Client: My target is a cytoplasmic protein from Pseudomonadota. The site mixes greasy and aromatic side chains with charges of both signs, across helices and loops. How does a nanobody satisfy them all?

The target sequence: MSQKFASMDELFEALSHSAFRSKFRLSYADRTYAETRNDELLKKHAKEILHDRIGSANPKNDGKQTPYKGHPIFTAQHATGCCCRGCLYKWHGIDKGRELTEEELNTLSDVILEWIHRDLQKPTPKKRVRKGETLDLFDQD

The starting nanobody: QLQLVESGGGLVQAGGSMRLSCAASRNIKYYPTGWHRQAPGKQRELVAKILLGEPDYADSVKGRFTISRDNTKNTVYLQMNSLKVEDTAVYYCAALDLDTDDTYWGQGTQVTVSS

The predicted pose of the binder on its target:
Amino acid sequence: MSQKFASMDELFEALSHSAFRSKFRLSYADRTYAETRNDELLKKHAKEILHDRIGSANPKNDGKQTPYKGHPIFTAQHATGCCCRGCLYKWHGIDKGRELTEEELNTLSDVILEWIHRDLQKPTPKKRVRKGETLDLFDQD
Amino acid sequence: QLQLVESGGGLVQAGGSMRLSCAASRNIKYYPTGWHRQAPGKQRELVAKILLGEPDYADSVKGRFTISRDNTKNTVYLQMNSLKVEDTAVYYCAALDLDTDDTYWGQGTQVTVSS
Repeated sequence: MSQKFASMDELFEALSHSAFRSKFRLSYADRTYAETRNDELLKKHAKEILHDRIGSANPKNDGKQTPYKGHPIFTAQHATGCCCRGCLYKWHGIDKGRELTEEELNTLSDVILEWIHRDLQKPTPKKRVRKGETLDLFDQD
Repeated sequence: QLQLVESGGGLVQAGGSMRLSCAASRNIKYYPTGWHRQAPGKQRELVAKILLGEPDYADSVKGRFTISRDNTKNTVYLQMNSLKVEDTAVYYCAALDLDTDDTYWGQGTQVTVSS
């Protein structure tokens, strides 16, 4: 539950009204990845990513810290406003200019996992003929 | 520019084991990395990939191959056990830069499995 919204449902209702945030879906490959890992492992990685990439008081390249593909957590960060310090301020009420707390890492990782779980309830996107989307790019050489 | 250098290939008897290494020129913690192989006359195919310590494998190698990464050495490994003649190929290390969408490839290392 974010510091700005009273409940997970309230946050997700607000996200649904953002054209940018509501357009994100897990790719076929990212869904397969998420479905084959337990939540404890996904949460550990979500906290690690948040800590490593946006958790400092002044992250390098703020606003460009989160990739758009390559892992379901990255997609979830964009969908939930957990992708940079500006988005954390806007969507989660977390001040810039200080390190994220352990409680904030826990709360944000729960939001990320909740988005993944909700997206997994939606119809599976069309499978690509070739490889999964994360490493499909090996064919581009 | 990220540079990748493979080592560890060679000749091995069927049923044997071999370990490939891929040394990266910088930290690759947040690069999806993996191994592809290309047998003569075949298309290059993904063998194994890893991101954040989470591996994934082609069906043809599951249970026989293990990908791992040592982030302190910027090195990705492919442990190949129970090798088959069908595993004969040039093996390439690859890494994807998620920020630029560029893929970096090593030069390849030959693995030959004799019967």

Consultant: It has to cover nonpolar surface while leaving charges with water or a partner. Every structure and effect on binding here is a computed estimate, plausible perhaps, but unmeasured. Numbering runs sequentially along each chain, with no antibody scheme.

Client: The first round changes the binder's L to T at position 52 in CDR2 and A to K at 94 in CDR3. What happens?

Consultant: The starting design, our template, has no reliable placement on the target, so its contacts are unknown. The pair ranks worse and remains unplaced.

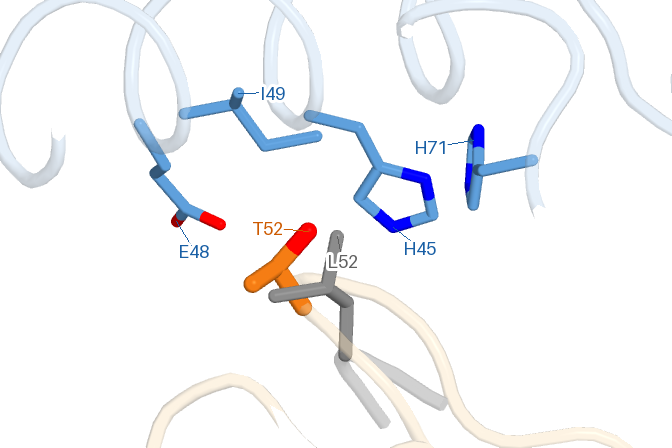
L to T at position 52 near target H45, E48, I49 and H71, with the old side chain gray, the new orange and target residues blue. In every panel, a dashed line is a polar contact in that particular model; the text goes by what most predictions agree on, which may be fewer bonds.

Client: What about Y to F at position 30 in CDR1, L to F at 51 in CDR2 and L to N at 98 in CDR3?

Consultant: That ranks worse too. With no dependable structure, I cannot single out a cause.

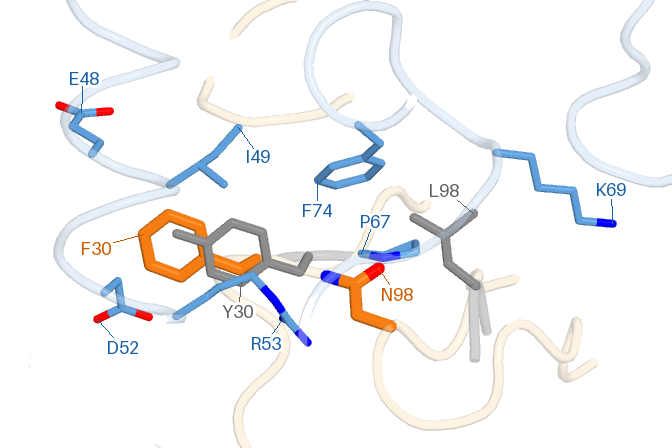
Y to F at position 30 and L to N at 98, near target D52, R53, P67 and K69.

Client: And K to T at position 29, in CDR1?

Consultant: The modelled interaction gets weaker. The positive charge may be useful, but neither version docks clearly enough to tell.

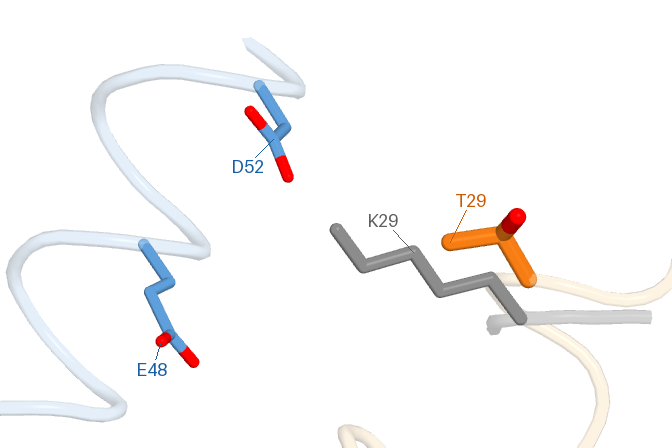
K to T at position 29, near target E48 and D52.

Client: A to T at position 94?

Consultant: The ranking is essentially unchanged and the placement still uncertain. The template stays.

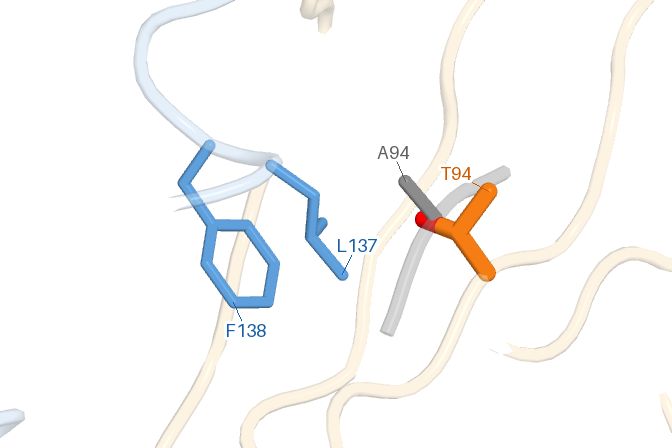
A to T at position 94, near target L137 and F138.

Client: E to M at position 54 in CDR2, with L to Y at 96 in CDR3?

Consultant: This ranks far better and becomes the template, now with a well-defined interface. Binder M54 lies against target A29, D30, Y33, H71 and P72, while binder Y96 covers target L137 and F138. Methionine plausibly suits the rings and avoids repelling D30, and tyrosine offers a broad face to nonpolar neighbours. Their contributions cannot be separated.

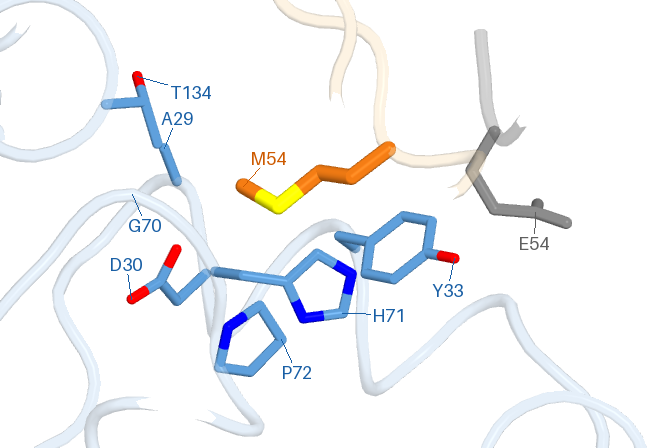
E to M at position 54, near target A29, D30, Y33, H71 and P72.

Client: A to I at position 95, in CDR3?

Consultant: The alanine makes no consistent target contact. Replacing it is expected to reduce affinity sharply, and the defined placement disappears. Contacts don't explain this; perhaps the branched side chain disturbs the loop's base.

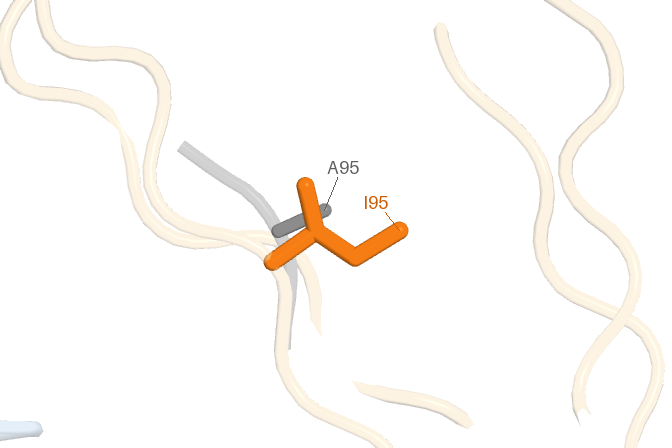
A to I at position 95, with no target residue close enough to draw.

Client: L to I at position 52?

Consultant: The leucine rests on target I49 and H71, and its backbone hydrogen-bonds to H71. Isoleucine ranks better and is carried forward. It keeps those contacts and adds target H45 and F74, so its different branching seems to fit this patch more fully.

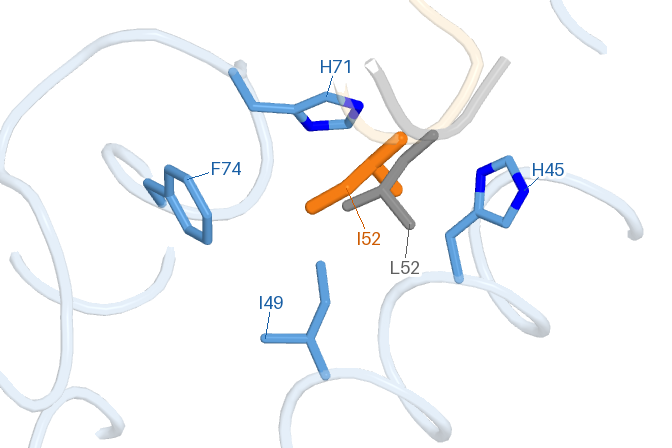
L to I at position 52, near target H45, I49, H71 and F74.

Client: Y to L at position 31, in CDR1?

Consultant: The tyrosine has no lasting hold on the target. The variant ranks worse, and leucine has none either. Binder L51 and M54 gain contacts with target H71 and P72 respectively, but binder framework residue L46 loses target L135, D136 and L137, suggesting an indirect shift.

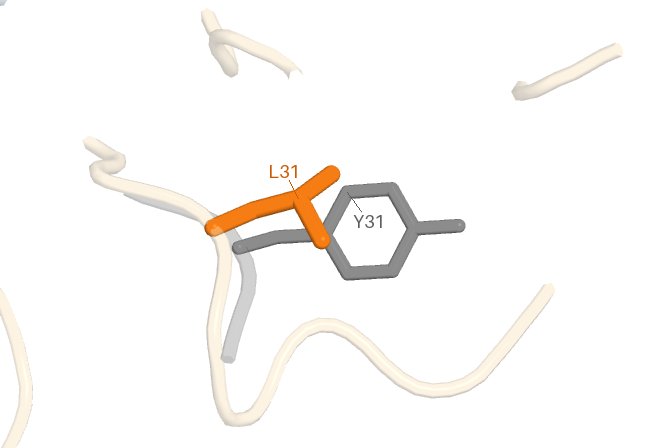
Y to L at position 31, with no target residue close enough to draw.

Client: L to Q at position 51?

Consultant: The leucine sits against target G70. With glutamine the modelled interaction gets much weaker, and docking becomes unreliable. A polar amide may be costly where leucine could simply cover the glycine.

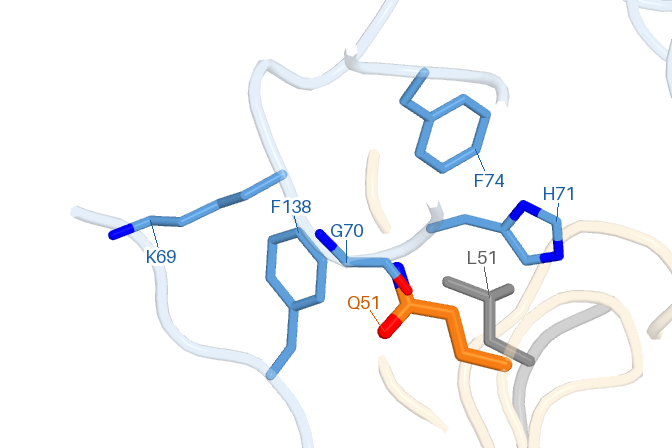
L to Q at position 51, overlaid on the template's pose near target K69, G70 and H71.

Client: A to V at position 94?

Consultant: The alanine just grazes target L137. Valine ranks worse. It packs against L137, but binder K49 loses a hydrogen bond to the backbone of target D136. The added bulk may nudge that target loop, so closer contact need not help.

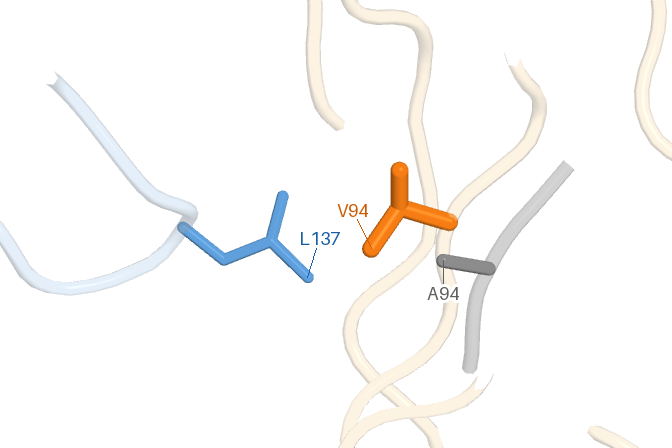
A to V at position 94, near target L137.

Client: Within CDR2, I to L at position 52, G to E at 53 and D to E at 56?

Consultant: The isoleucine holds the patch I described, the glycine skims target Y33, R37 and H45, and the aspartate touches target L135. The ranking hardly moves, so the template stays. Binder L52 loses packing with target H45 and F74 but hydrogen-bonds to H45 through its backbone. E53 leans on that histidine, and E56 keeps the aspartate's contact. Gains and losses may cancel.

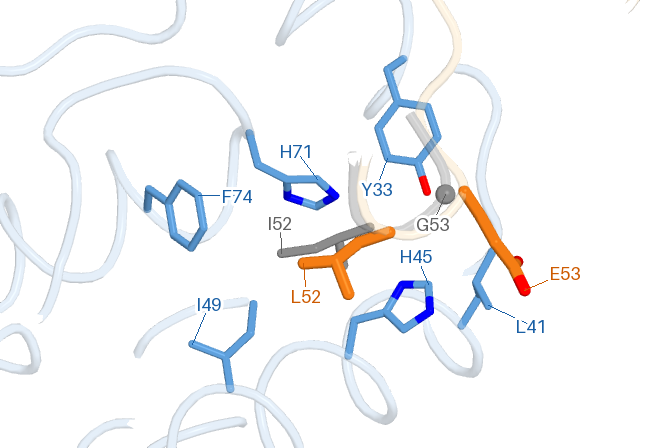
I to L at position 52 and G to E at 53, near target Y33, H45, I49 and H71.

Client: K to F at position 49 in CDR2, M to T at 54 and D to Q at 99 in CDR3?

Consultant: The lysine contacts target L135 and L137 and bonds to D136's backbone. The methionine meets target A29, Y33 and H71, and the aspartate brushes target R53 and N61. The variant ranks far worse, with no trustworthy placement. Losing a hydrogen-bond donor and a long nonpolar chain together could explain it.

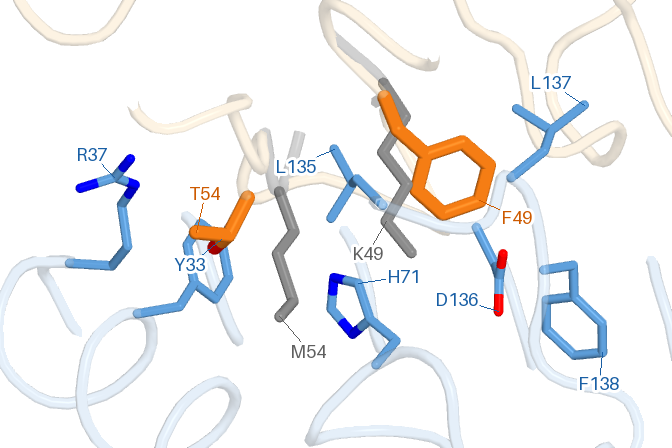
M to T at position 54 and K to F at 49, overlaid on the template's pose near target Y33, H71, D136 and L137.

Client: Y to D at position 30, L to W at 51 and G to S at 53?

Consultant: The tyrosine lies along target I49, D52 and R53, hydrogen-bonding to D52 and E48's backbone. The leucine and glycine sit as before. The combination is expected to reduce affinity greatly, and no clear pose survives. Aspartate beside two target acids is a suspect, as is tryptophan's bulk.

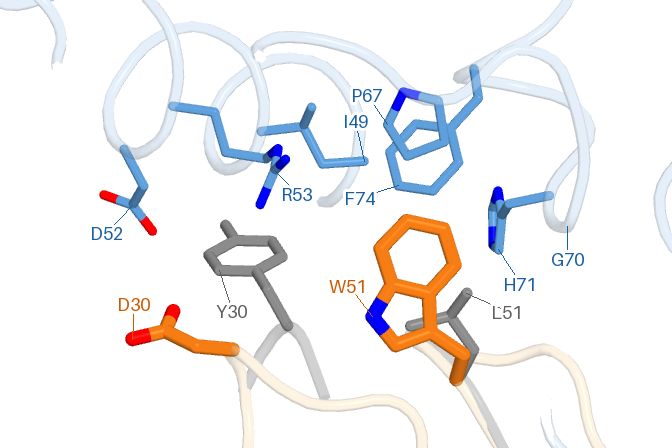
Y to D at position 30 and L to W at 51, overlaid on the template's pose near target I49, D52, R53 and G70.

Client: G to L at position 53, alone?

Consultant: The glycine only lightly touches target Y33, R37 and H45. Leucine ranks far worse and leaves the docking uncertain. The turn may favor glycine's backbone freedom. Size alone is an incomplete explanation, since glutamate is tolerated alongside other replacements.

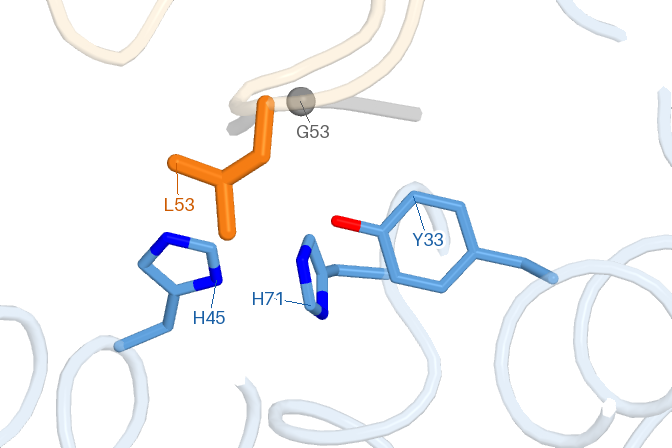
G to L at position 53, near target Y33, H45 and H71.

Client: Y to L at position 31 and P to T at 32 in CDR1, plus D to N at 101 in CDR3?

Consultant: The tyrosine has no regular partner, the proline contacts target F138, and the aspartate grazes target Q140. The modelled interaction gets stronger, and all three enter the template. Binder T32 keeps the proline's contact, while L31 and N101 make no steady ones. Binder G53 gains a backbone hydrogen bond to target Y33, although some contacts with target L135 to L137 go. Since L31 alone ranks worse, the benefit presumably comes from the other replacements or the combination.

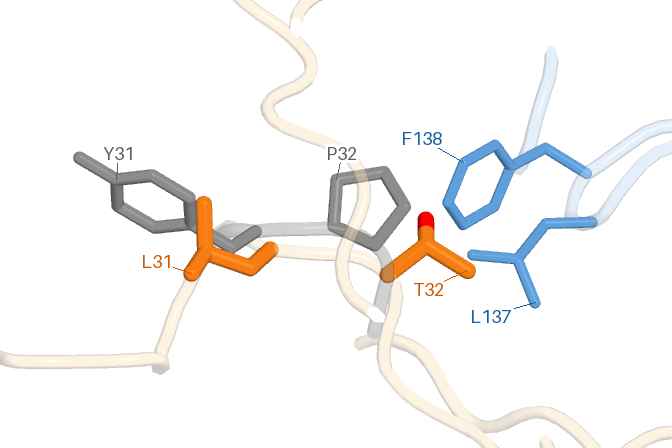
P to T at position 32 and Y to L at 31, near target L137 and F138.

Client: G to N at position 53?

Consultant: The glycine now has that backbone bond to target Y33. Asparagine ranks far worse, and the binder cannot be placed reliably. Again, a side chain introduced here by itself may distort the turn.

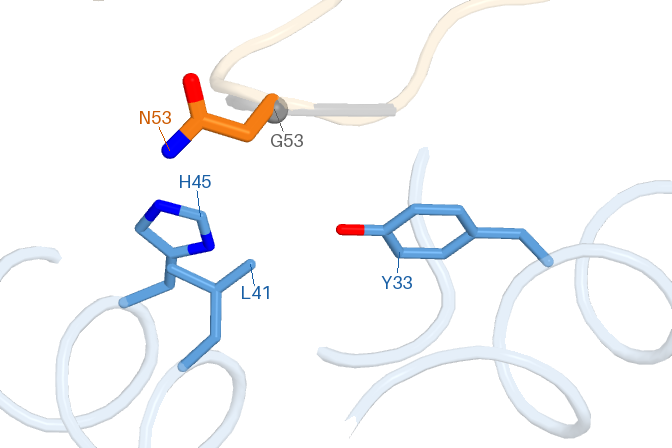
G to N at position 53, overlaid on the template's pose near target Y33, L41 and H45.

Client: D to E at position 56, with D to E at 102 and T to G at 103 in CDR3?

Consultant: Binder D56 skims target A29 and Q140, binder D102 has no stable partner, and binder T103 brushes target F138. This round is expected to enhance affinity and becomes the template. The new residues scarcely reach the target. However, binder Y96 gains target D136 and L137, binder L98 trades target F74 for K69, and binder K62 no longer sits near the like charge of target K127. The benefit is probably indirect.

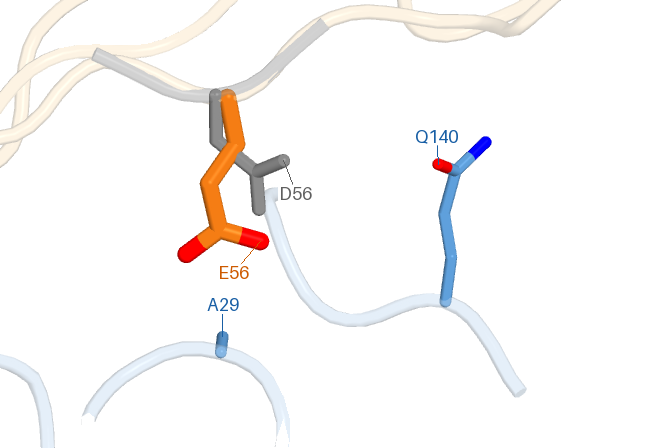
D to E at position 56, near target A29 and Q140.

Client: Which design ranks best overall?

Consultant: That latest template, which ranks far better than the start and has a confidently predicted interface. It carries L31, T32, I52, M54, E56, Y96, N101, E102 and G103.

Its sequence: QLQLVESGGGLVQAGGSMRLSCAASRNIKYLTTGWHRQAPGKQRELVAKILIGMPEYADSVKGRFTISRDNTKNTVYLQMNSLKVEDTAVYYCAAYDLDTNEGYWGQGTQVTVSS

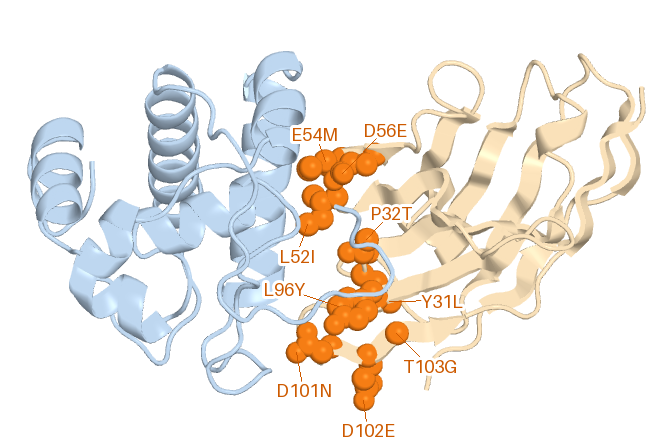
The final complex, with the target pale blue, the binder pale orange and side chains that differ from the start as orange spheres.

Client: So what does this target want?

Consultant: The predictions favor two largely nonpolar patches supported by complementary charges. In CDR2, they favor leucine at 51 over target G70, isoleucine at 52 against H45, I49, H71 and F74, glycine at 53 bonding to Y33, and flexible methionine at 54 against Y33, H71 and P72. The other patch, target L137 and F138, takes an aromatic residue at binder position 96, helped by binder T32, K49 and framework H36, L46 and W105.

For the charged helix, binder K29 forms salt bridges with target E48 and D52, binder D99 pairs with target R53, and binder Y30 supplies both packing and hydrogen bonds.

In the binder, the predictions favor keeping alanine at 94 and 95, and avoiding threonine at 29, a polar amide at 51 and lone replacements of glycine at 53.